The target is a DUF551 domain-containing protein from Pseudomonadota.

Target sequence: MSEWQPIDTAPLDGTMVDLWVVAVPRYNAYFEKYFTDGDDQRLTDCIFEDDQWKHWTEIGDHEYDPHHEPIGDCFKPTHWMPLPEPPQ

Starting nanobody, numbered sequentially along the chain: QVQLVESGGGLVQAGDSLRVSCAGSGFPIEYFSLGWFRQAPGKEREFVASISMEGRIRYADSVRGRFTISRDNAESMMYLQMNSLKPEDTAVYYCAASPGFLGFGYREESFSYWGQGTQVTVSS

Predicted complex (target, then binder):
């Protein structure tokens, strides 16, 4: 039975997993307060690479090239789960 | 008081270029992530481009390669350079601002401040 596991037990060898990420409040100096940029959520098909967690994304940026890119500072991974097994 | 005013819209022919601008007043735009949205008649407002406080740029698939977003924090301006315009680019273009860093999102709810819009019409 799959359960959310603490991130410190996650495979760091490039094995693809799902992550639970929590939104990180970030400071805005003009308003002198913190803002969040989304909700806590599941990210699918993540890997650990180059000493950081990366999520799979289809590009909405400069190049159309699906790839893993860093999760960034707006979210923090807290848990992981193995990908579901393919149907038989 | 955060105020955004778009300018530079107009009527152009397919294949033309046009630059729309967004002036921020009453606040330093450097503390905001900025974006462009557009709304064609009878359609929902859709994301066009964004540039975060940290300079991360994103484009909608329909405009990538043709449009370029930029910002000039010293002049309190954001720009959208639109090249190779098509009739389907016809819309009211809105600039928007967010006090956040946008995260993964390009969604309207990430933006708290909006301009009144500028009309861009592309004829064939």
């Amino acid at each position: 039975m799959s359960e959310w596991q603490p991130i410190d037990t996650a495979p760091l060898d490039g094995t693809m997993v799902d992550l639970w990420v929590v939104a990180v409040p970030r400071y805005n100096a003009y308003f002198e307060k913190y803002f969040t940029d989304g909700d806590d959520q599941r990210l699918t098909d993540c890997i650990f690479e180059d000493d950081q967690w990366k999520h799979w994304t289809e590009i909405g940026d400069h190049e159309y090239d699906p790839h893993h890119e860093p999760i960034g500072d707006c979210f923090k991974p807290t848990h992981w789960m193995p990908l579901p097994e393919p149907p038989q | 008081q955060v105020q955004l005013v778009e300018s530079g819209g107009g009527l152009v022919q397919a294949g033309d270029s046009l630059r729309v601008s967004c002036a921020g007043s009453g606040f330093p735009i450097e503390y905001f992530s900025l974006g462009w949205f557009r709304q064609a008649p009878g359609k929902e407002r859709e994301f066009v481009a964004s540039i975060s406080m940290e300079g991360r740029i994103r484009y909608a698939d329909s405009v990538r390669g043709r449009f370029t977003i930029s910002r000039d924090n010293a002049e309190s301006m954001m720009y959208l350079q639109m090249n190779s315009l098509k009739p389907e680019d016809t819309a009211v273009y809105y600039c928007a601002a967010s006090p956040g860093f946008l995260g993964f999102g390009y969604r309207e709810e990430s933006f708290s401040y909006w301009g009144q819009g500028t009309q861009v019409t592309v004829s064939s």

Nothing here has been assayed; all structures and effects on binding are model predictions.

The Y31Q, P99V, F101E, G103Y variant of the binder is predicted to lose a great deal of affinity. Originally, CDR1 Tyr31 and CDR3 Pro99 hydrogen-bond through their backbones to target Asn28 and pack along target Ala29, Tyr30, Phe31 and Phe35, while binder Phe101 lies against target Arg26. The variant has no reliable pose, and no single change can be blamed.

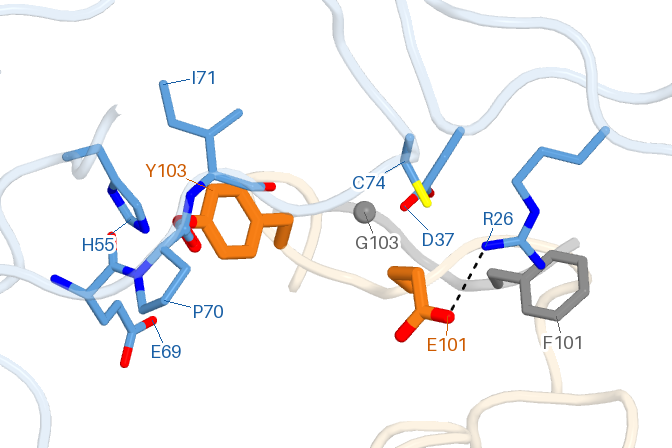
G103Y and F101E near target Arg26, Asp37 and Cys74, with old side chains gray, new ones orange and target residues blue. Only one of the repeated predictions is pictured each time, with dashes for its possible hydrogen bonds; some don't hold up in repeat predictions, and the text doesn't count them.

If E54D is introduced, the predicted verdict for binding is no real change. The shorter CDR2 acid keeps the salt bridge to target Arg26 and sits farther from the like charge of target Asp73. The starting design stays.

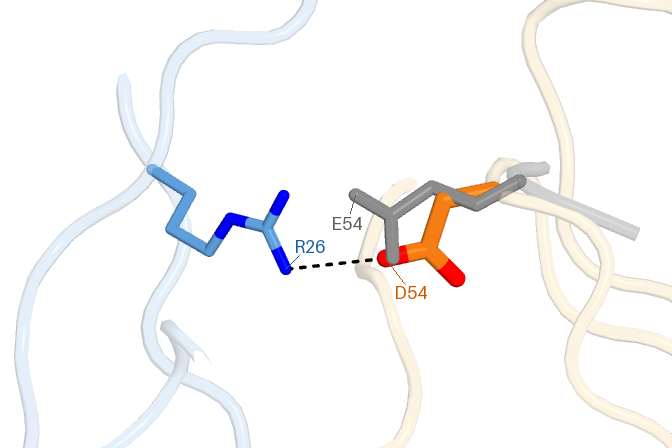
E54D with target Arg26.

Binding-wise, the Y59K, L102K variant is predicted to be badly impaired. CDR2 Tyr59 and CDR3 Leu102 make backbone hydrogen bonds to target Gly60 and Asp37, respectively. Lysines could in principle do the same, but no dependable pose emerges to show what goes wrong.

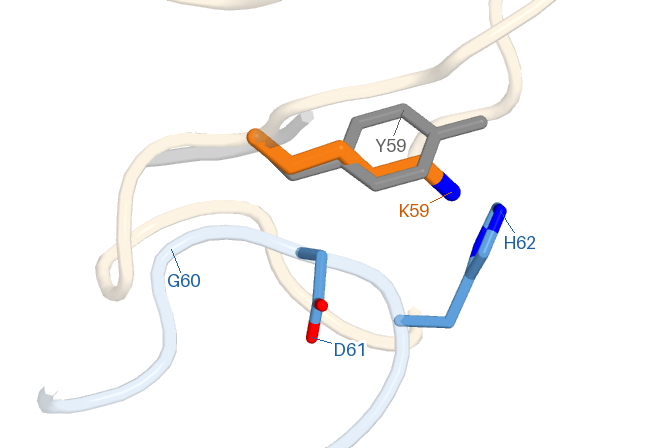
Y59K, laid onto the earlier pose, with target Gly60, Asp61 and His62.

The L102H variant is expected to bind far less strongly than the best design so far. Histidine keeps the backbone bond to target Asp37, and binder Phe101 even gains contact with target Tyr27, so the contacts don't explain the drop.

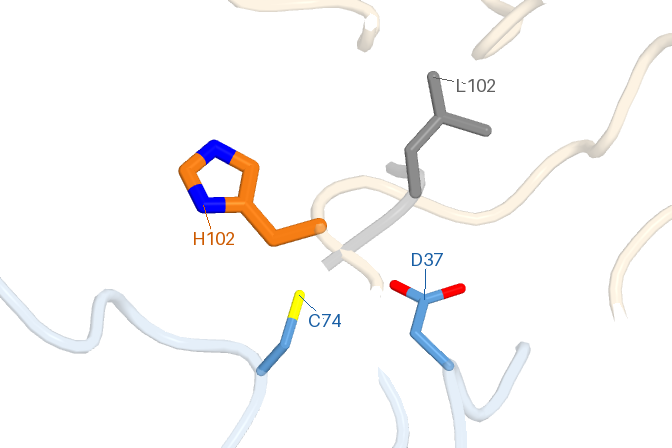
L102H with target Asp37 and Cys74.

The binder bearing E54D, G100R, F104L and Y113W is modelled to engage the target more tightly, and becomes the best design so far. In CDR3, Arg100 packs against target Phe35 and Asp37, which glycine only grazed, and hydrogen-bonds to the target Thr36 backbone. Binder Leu104 keeps the largely hydrophobic patch of target Leu43, His55, Ile71 and Phe75 but lets go of Gln41. Binder Trp113 still meets target Phe31, and binder Asp54 keeps its salt bridge. The pose shifts, costing binder residues 101 and 102 their backbone bonds to target Asp37. The credit belongs to the set.

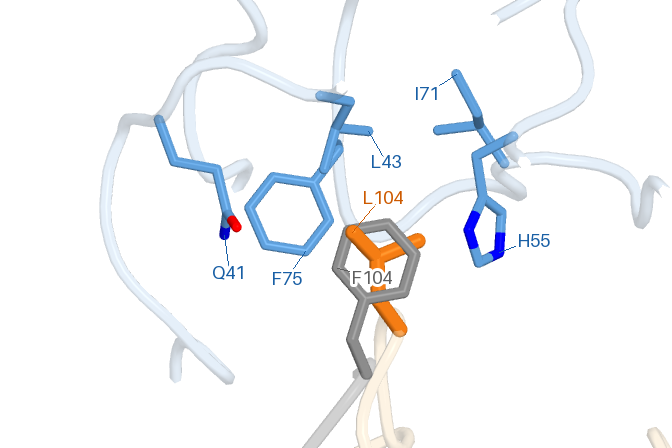
F104L with target Gln41, Leu43, His55, Ile71 and Phe75.

The R58G variant is predicted to keep its affinity. CDR2 Arg58 began with a salt bridge to target Glu69 but hardly reaches it in the shifted pose, so there is probably little to lose. Arginine stays for now.

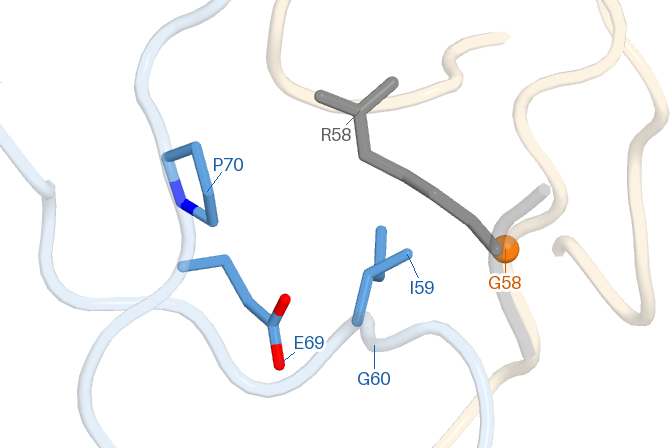
R58G with target Ile59, Gly60, Glu69 and Pro70.

With L102I, the computed verdict is improved binding, and this becomes the best design so far. Both side chains only brush target Asp37 and Cys74, but binder Leu104 and Gly105 now make backbone hydrogen bonds to that Asp37, while binder Arg100 and Ser110 release it. The beta-branched isoleucine may help by shaping the loop.

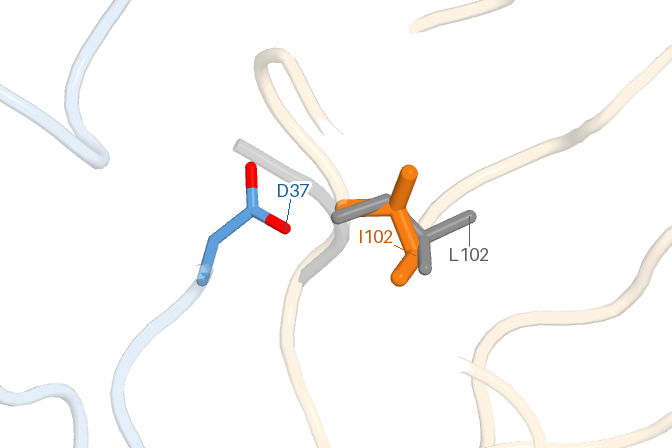
L102I with target Asp37.

For the R56M, P99I variant, predicted binding is severely impaired. Methionine cannot replace the hydrogen bond from CDR2 Arg56 to the target Pro70 backbone, and isoleucine lacks the ring that restrains CDR3 beside target Asn28, Phe31 and Phe35. Either could matter; no trustworthy pose is found.

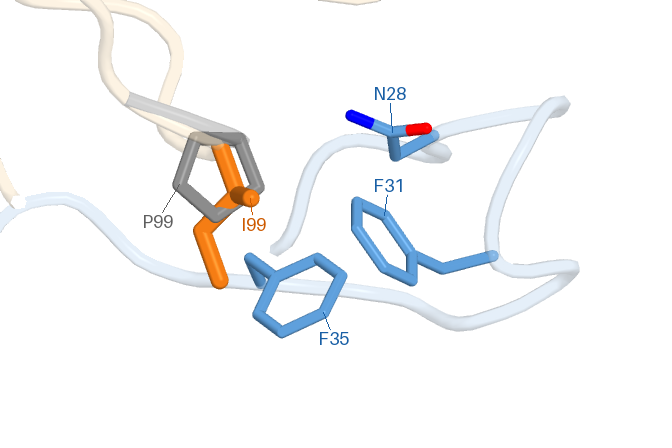
P99I with target Asn28, Phe31 and Phe35.

The S98D, I102L, L104F, G105F variant is expected to bind much less strongly than the best design so far. Binder position 98 has no steady contact either way. Binder Phe104 adds target Ile71 and binder Phe105 reaches target Gln41, but both positions lose their backbone bonds to target Asp37, which pairs with binder Leu102 again. The extra packing may not make up for the rearranged loop.

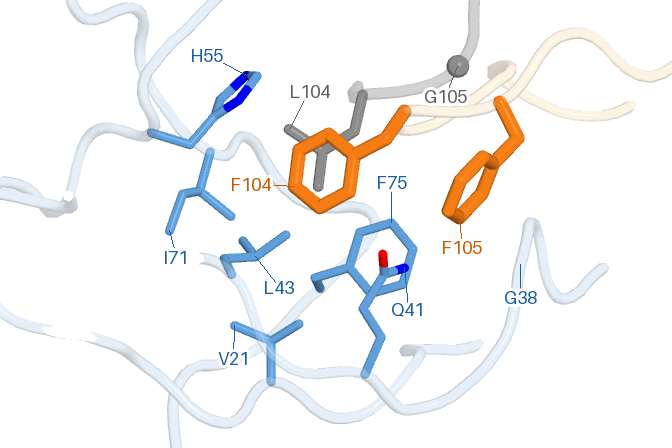
L104F and G105F with target Gln41, Leu43, His55, Ile71 and Phe75.

The binder with R58K and I102F is modelled to hold the target far less tightly. In the best design so far, binder Arg58 hydrogen-bonds to target Thr57 and has regained its salt bridge to target Glu69; lysine keeps neither. Binder Phe102 adds bulk without new packing, and framework Phe47 leaves target Ile59. The two changes' effects can't be separated.

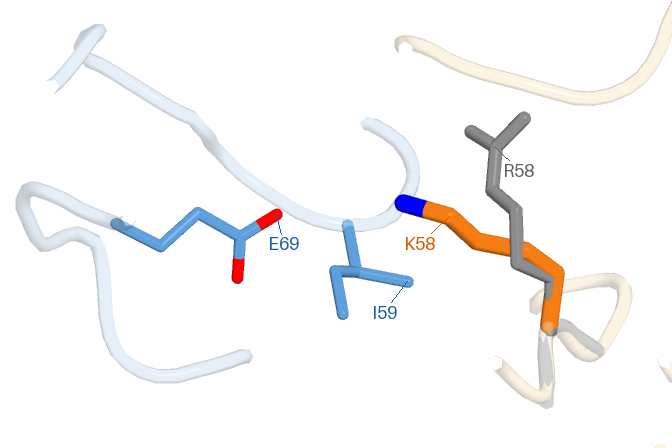
R58K with target Ile59 and Glu69, the old binder laid onto the new pose.

The P99S, R100K variant is predicted to lose affinity. Serine preserves the proline's contacts, while lysine still packs on target Phe35 but drops the bond to the target Thr36 backbone. Binder residues 104 and 105 also release target Asp37, which suggests a less well organized CDR3.

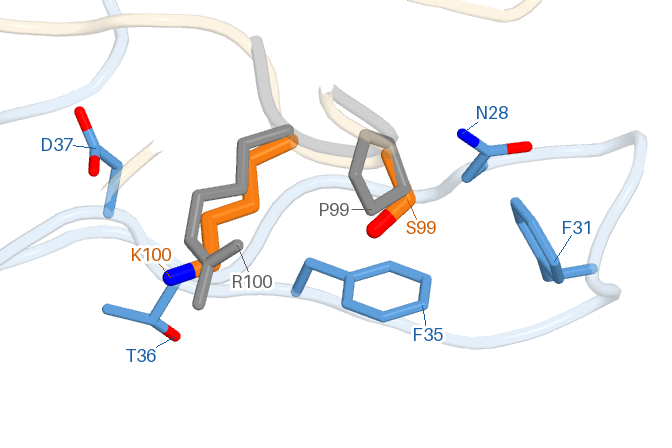
P99S and R100K with target Asn28, Phe31, Phe35, Thr36 and Asp37.

If L104Y goes in, the forecast for binding is a large impairment. Tyrosine still touches target His55 and Phe75 but loses target Leu43 and the backbone bond to target Asp37. Since this patch has accepted both phenylalanine and leucine, the polar hydroxyl is a plausible cause.

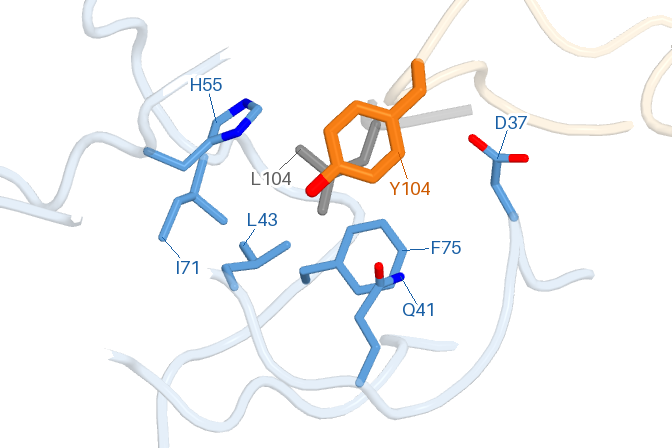
L104Y with target Asp37, Leu43, His55 and Phe75.

In binding terms, the G26W, I102M variant is computed to be heavily impaired. CDR1 Trp26 only skims target Tyr30, as glycine did. Binder Met102 makes a backbone bond to target Asp37, but binder Asp54 loses its salt bridge to target Arg26. Either change could be responsible.

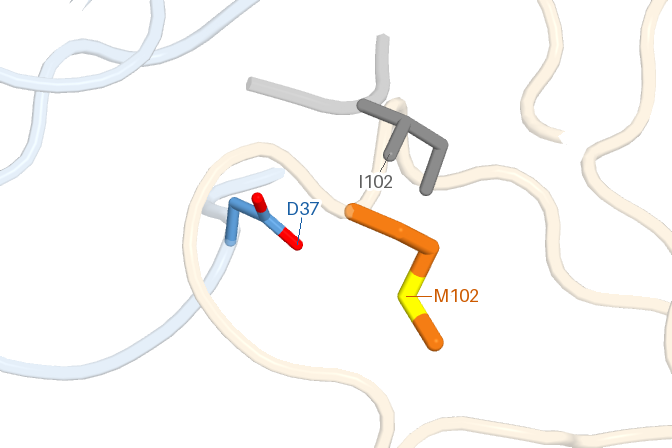
I102M with target Asp37.

The F101S variant is expected to bind far more weakly than the best design so far. The binder's phenyl ring rests on target Arg26, a natural pairing of aromatic and cation, and serine is too small to replace it. The pose moves and the binder Asp54 salt bridge goes too, so the ring may help hold that arginine in place.

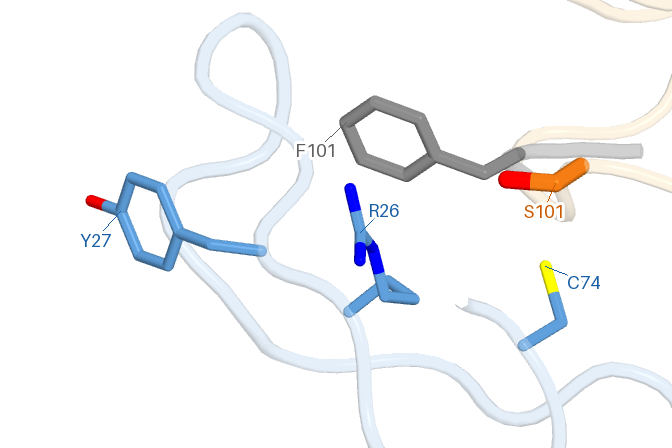
F101S with target Arg26, Tyr27 and Cys74.

The binder carrying F32I is predicted to engage the target about as tightly as the best design so far, which stays. CDR1 Ile32 keeps target Phe31 but gives up target Tyr30, and binder Tyr31 slips off target Ala29. A smaller hydrophobic side chain apparently suffices here.

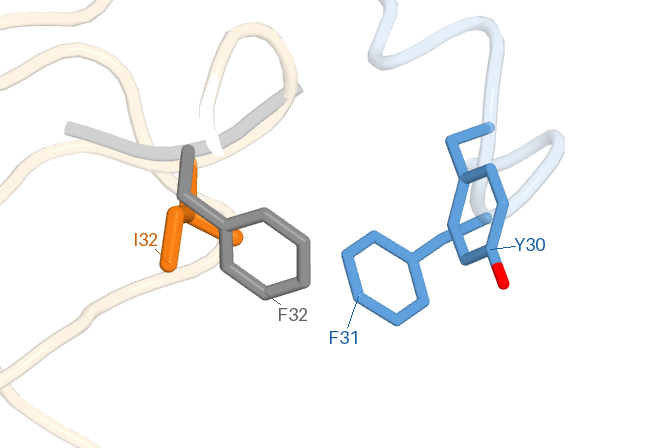
F32I with target Tyr30 and Phe31.

The D54E variant is predicted to lose much of its affinity, although the opposite swap was neutral in the starting design. Both acids pair with target Arg26 and sit near target Asp73, so local contacts don't explain it. Farther away, framework Phe47 and Asp61 lose their hold on target Ile59, hinting that the current pose accommodates the longer acid poorly.

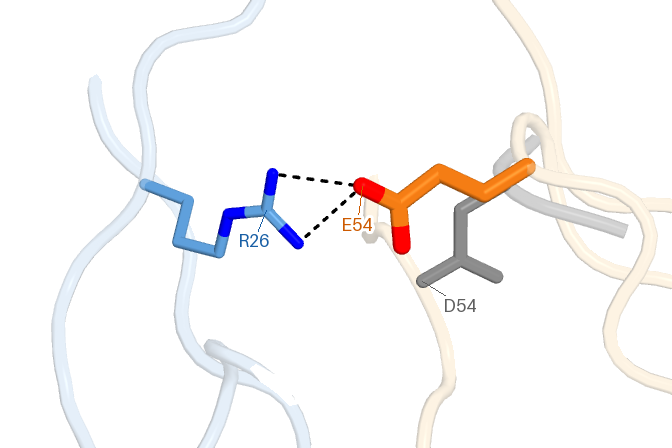
D54E with target Arg26, the old binder laid onto the new pose.

If R58G and G103D are introduced, the predicted verdict is better binding, and both are kept. CDR3 Asp103 retains glycine's backbone bond to target Asp37, packs on target Gly72 and Cys74, and hydrogen-bonds to the backbone of target Asp73 and Cys74; carboxylates suit backbone NH groups well. Binder Gly58 gives up target Thr57 and Glu69, while binder Tyr59 regains its backbone pairing with target Gly60. Asp103 is the likelier contributor, but R58G was neutral alone only in an earlier background, so neither is isolated.

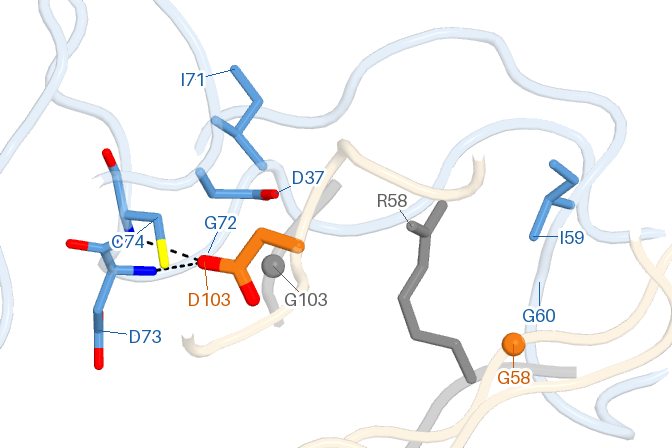
G103D and R58G with target Asp37, Ile59, Gly60, Gly72, Asp73 and Cys74.

That last design is the best overall, with a confidently modelled interface and far better predicted binding than the start. It carries E54D, R58G, G100R, L102I, G103D, F104L and Y113W.

Final sequence: QVQLVESGGGLVQAGDSLRVSCAGSGFPIEYFSLGWFRQAPGKEREFVASISMDGRIGYADSVRGRFTISRDNAESMMYLQMNSLKPEDTAVYYCAASPRFIDLGYREESFSWWGQGTQVTVSS

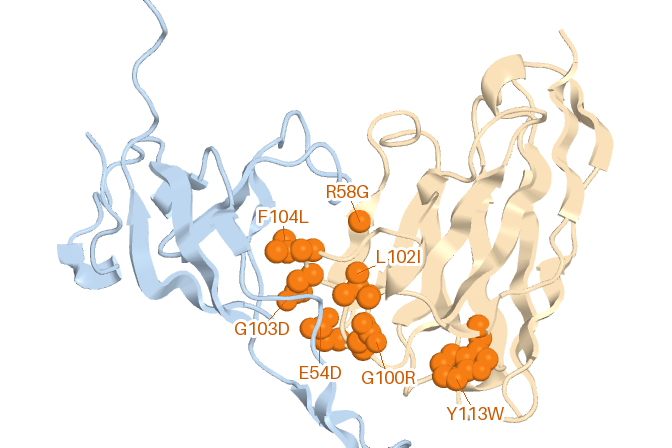
The final complex, with the target pale blue, the binder pale orange and side chains that differ from the start as orange spheres.

Against this target, the predictions favor an interface led by CDR3, with the backbone of binder residues 103 to 105 bonded to target Asp37. They favor isoleucine at binder position 102, a small nonpolar residue such as leucine at 104 against target Leu43, His55 and Phe75, and an aromatic ring at 101 plus aspartate at 54 to engage target Arg26. Arg100 and Asp103, which bond to the target backbone, are favored as parts of combined changes. Binder Tyr31, Pro99 and Trp113 cover the stretch from target Asn28 to Phe35, with Pro99 best left alone on this evidence, while binder positions 32 and 58 show some tolerance. The predictions disfavor histidine at 102, serine at 101, tyrosine at 104 and, in the later pose, glutamate at 54.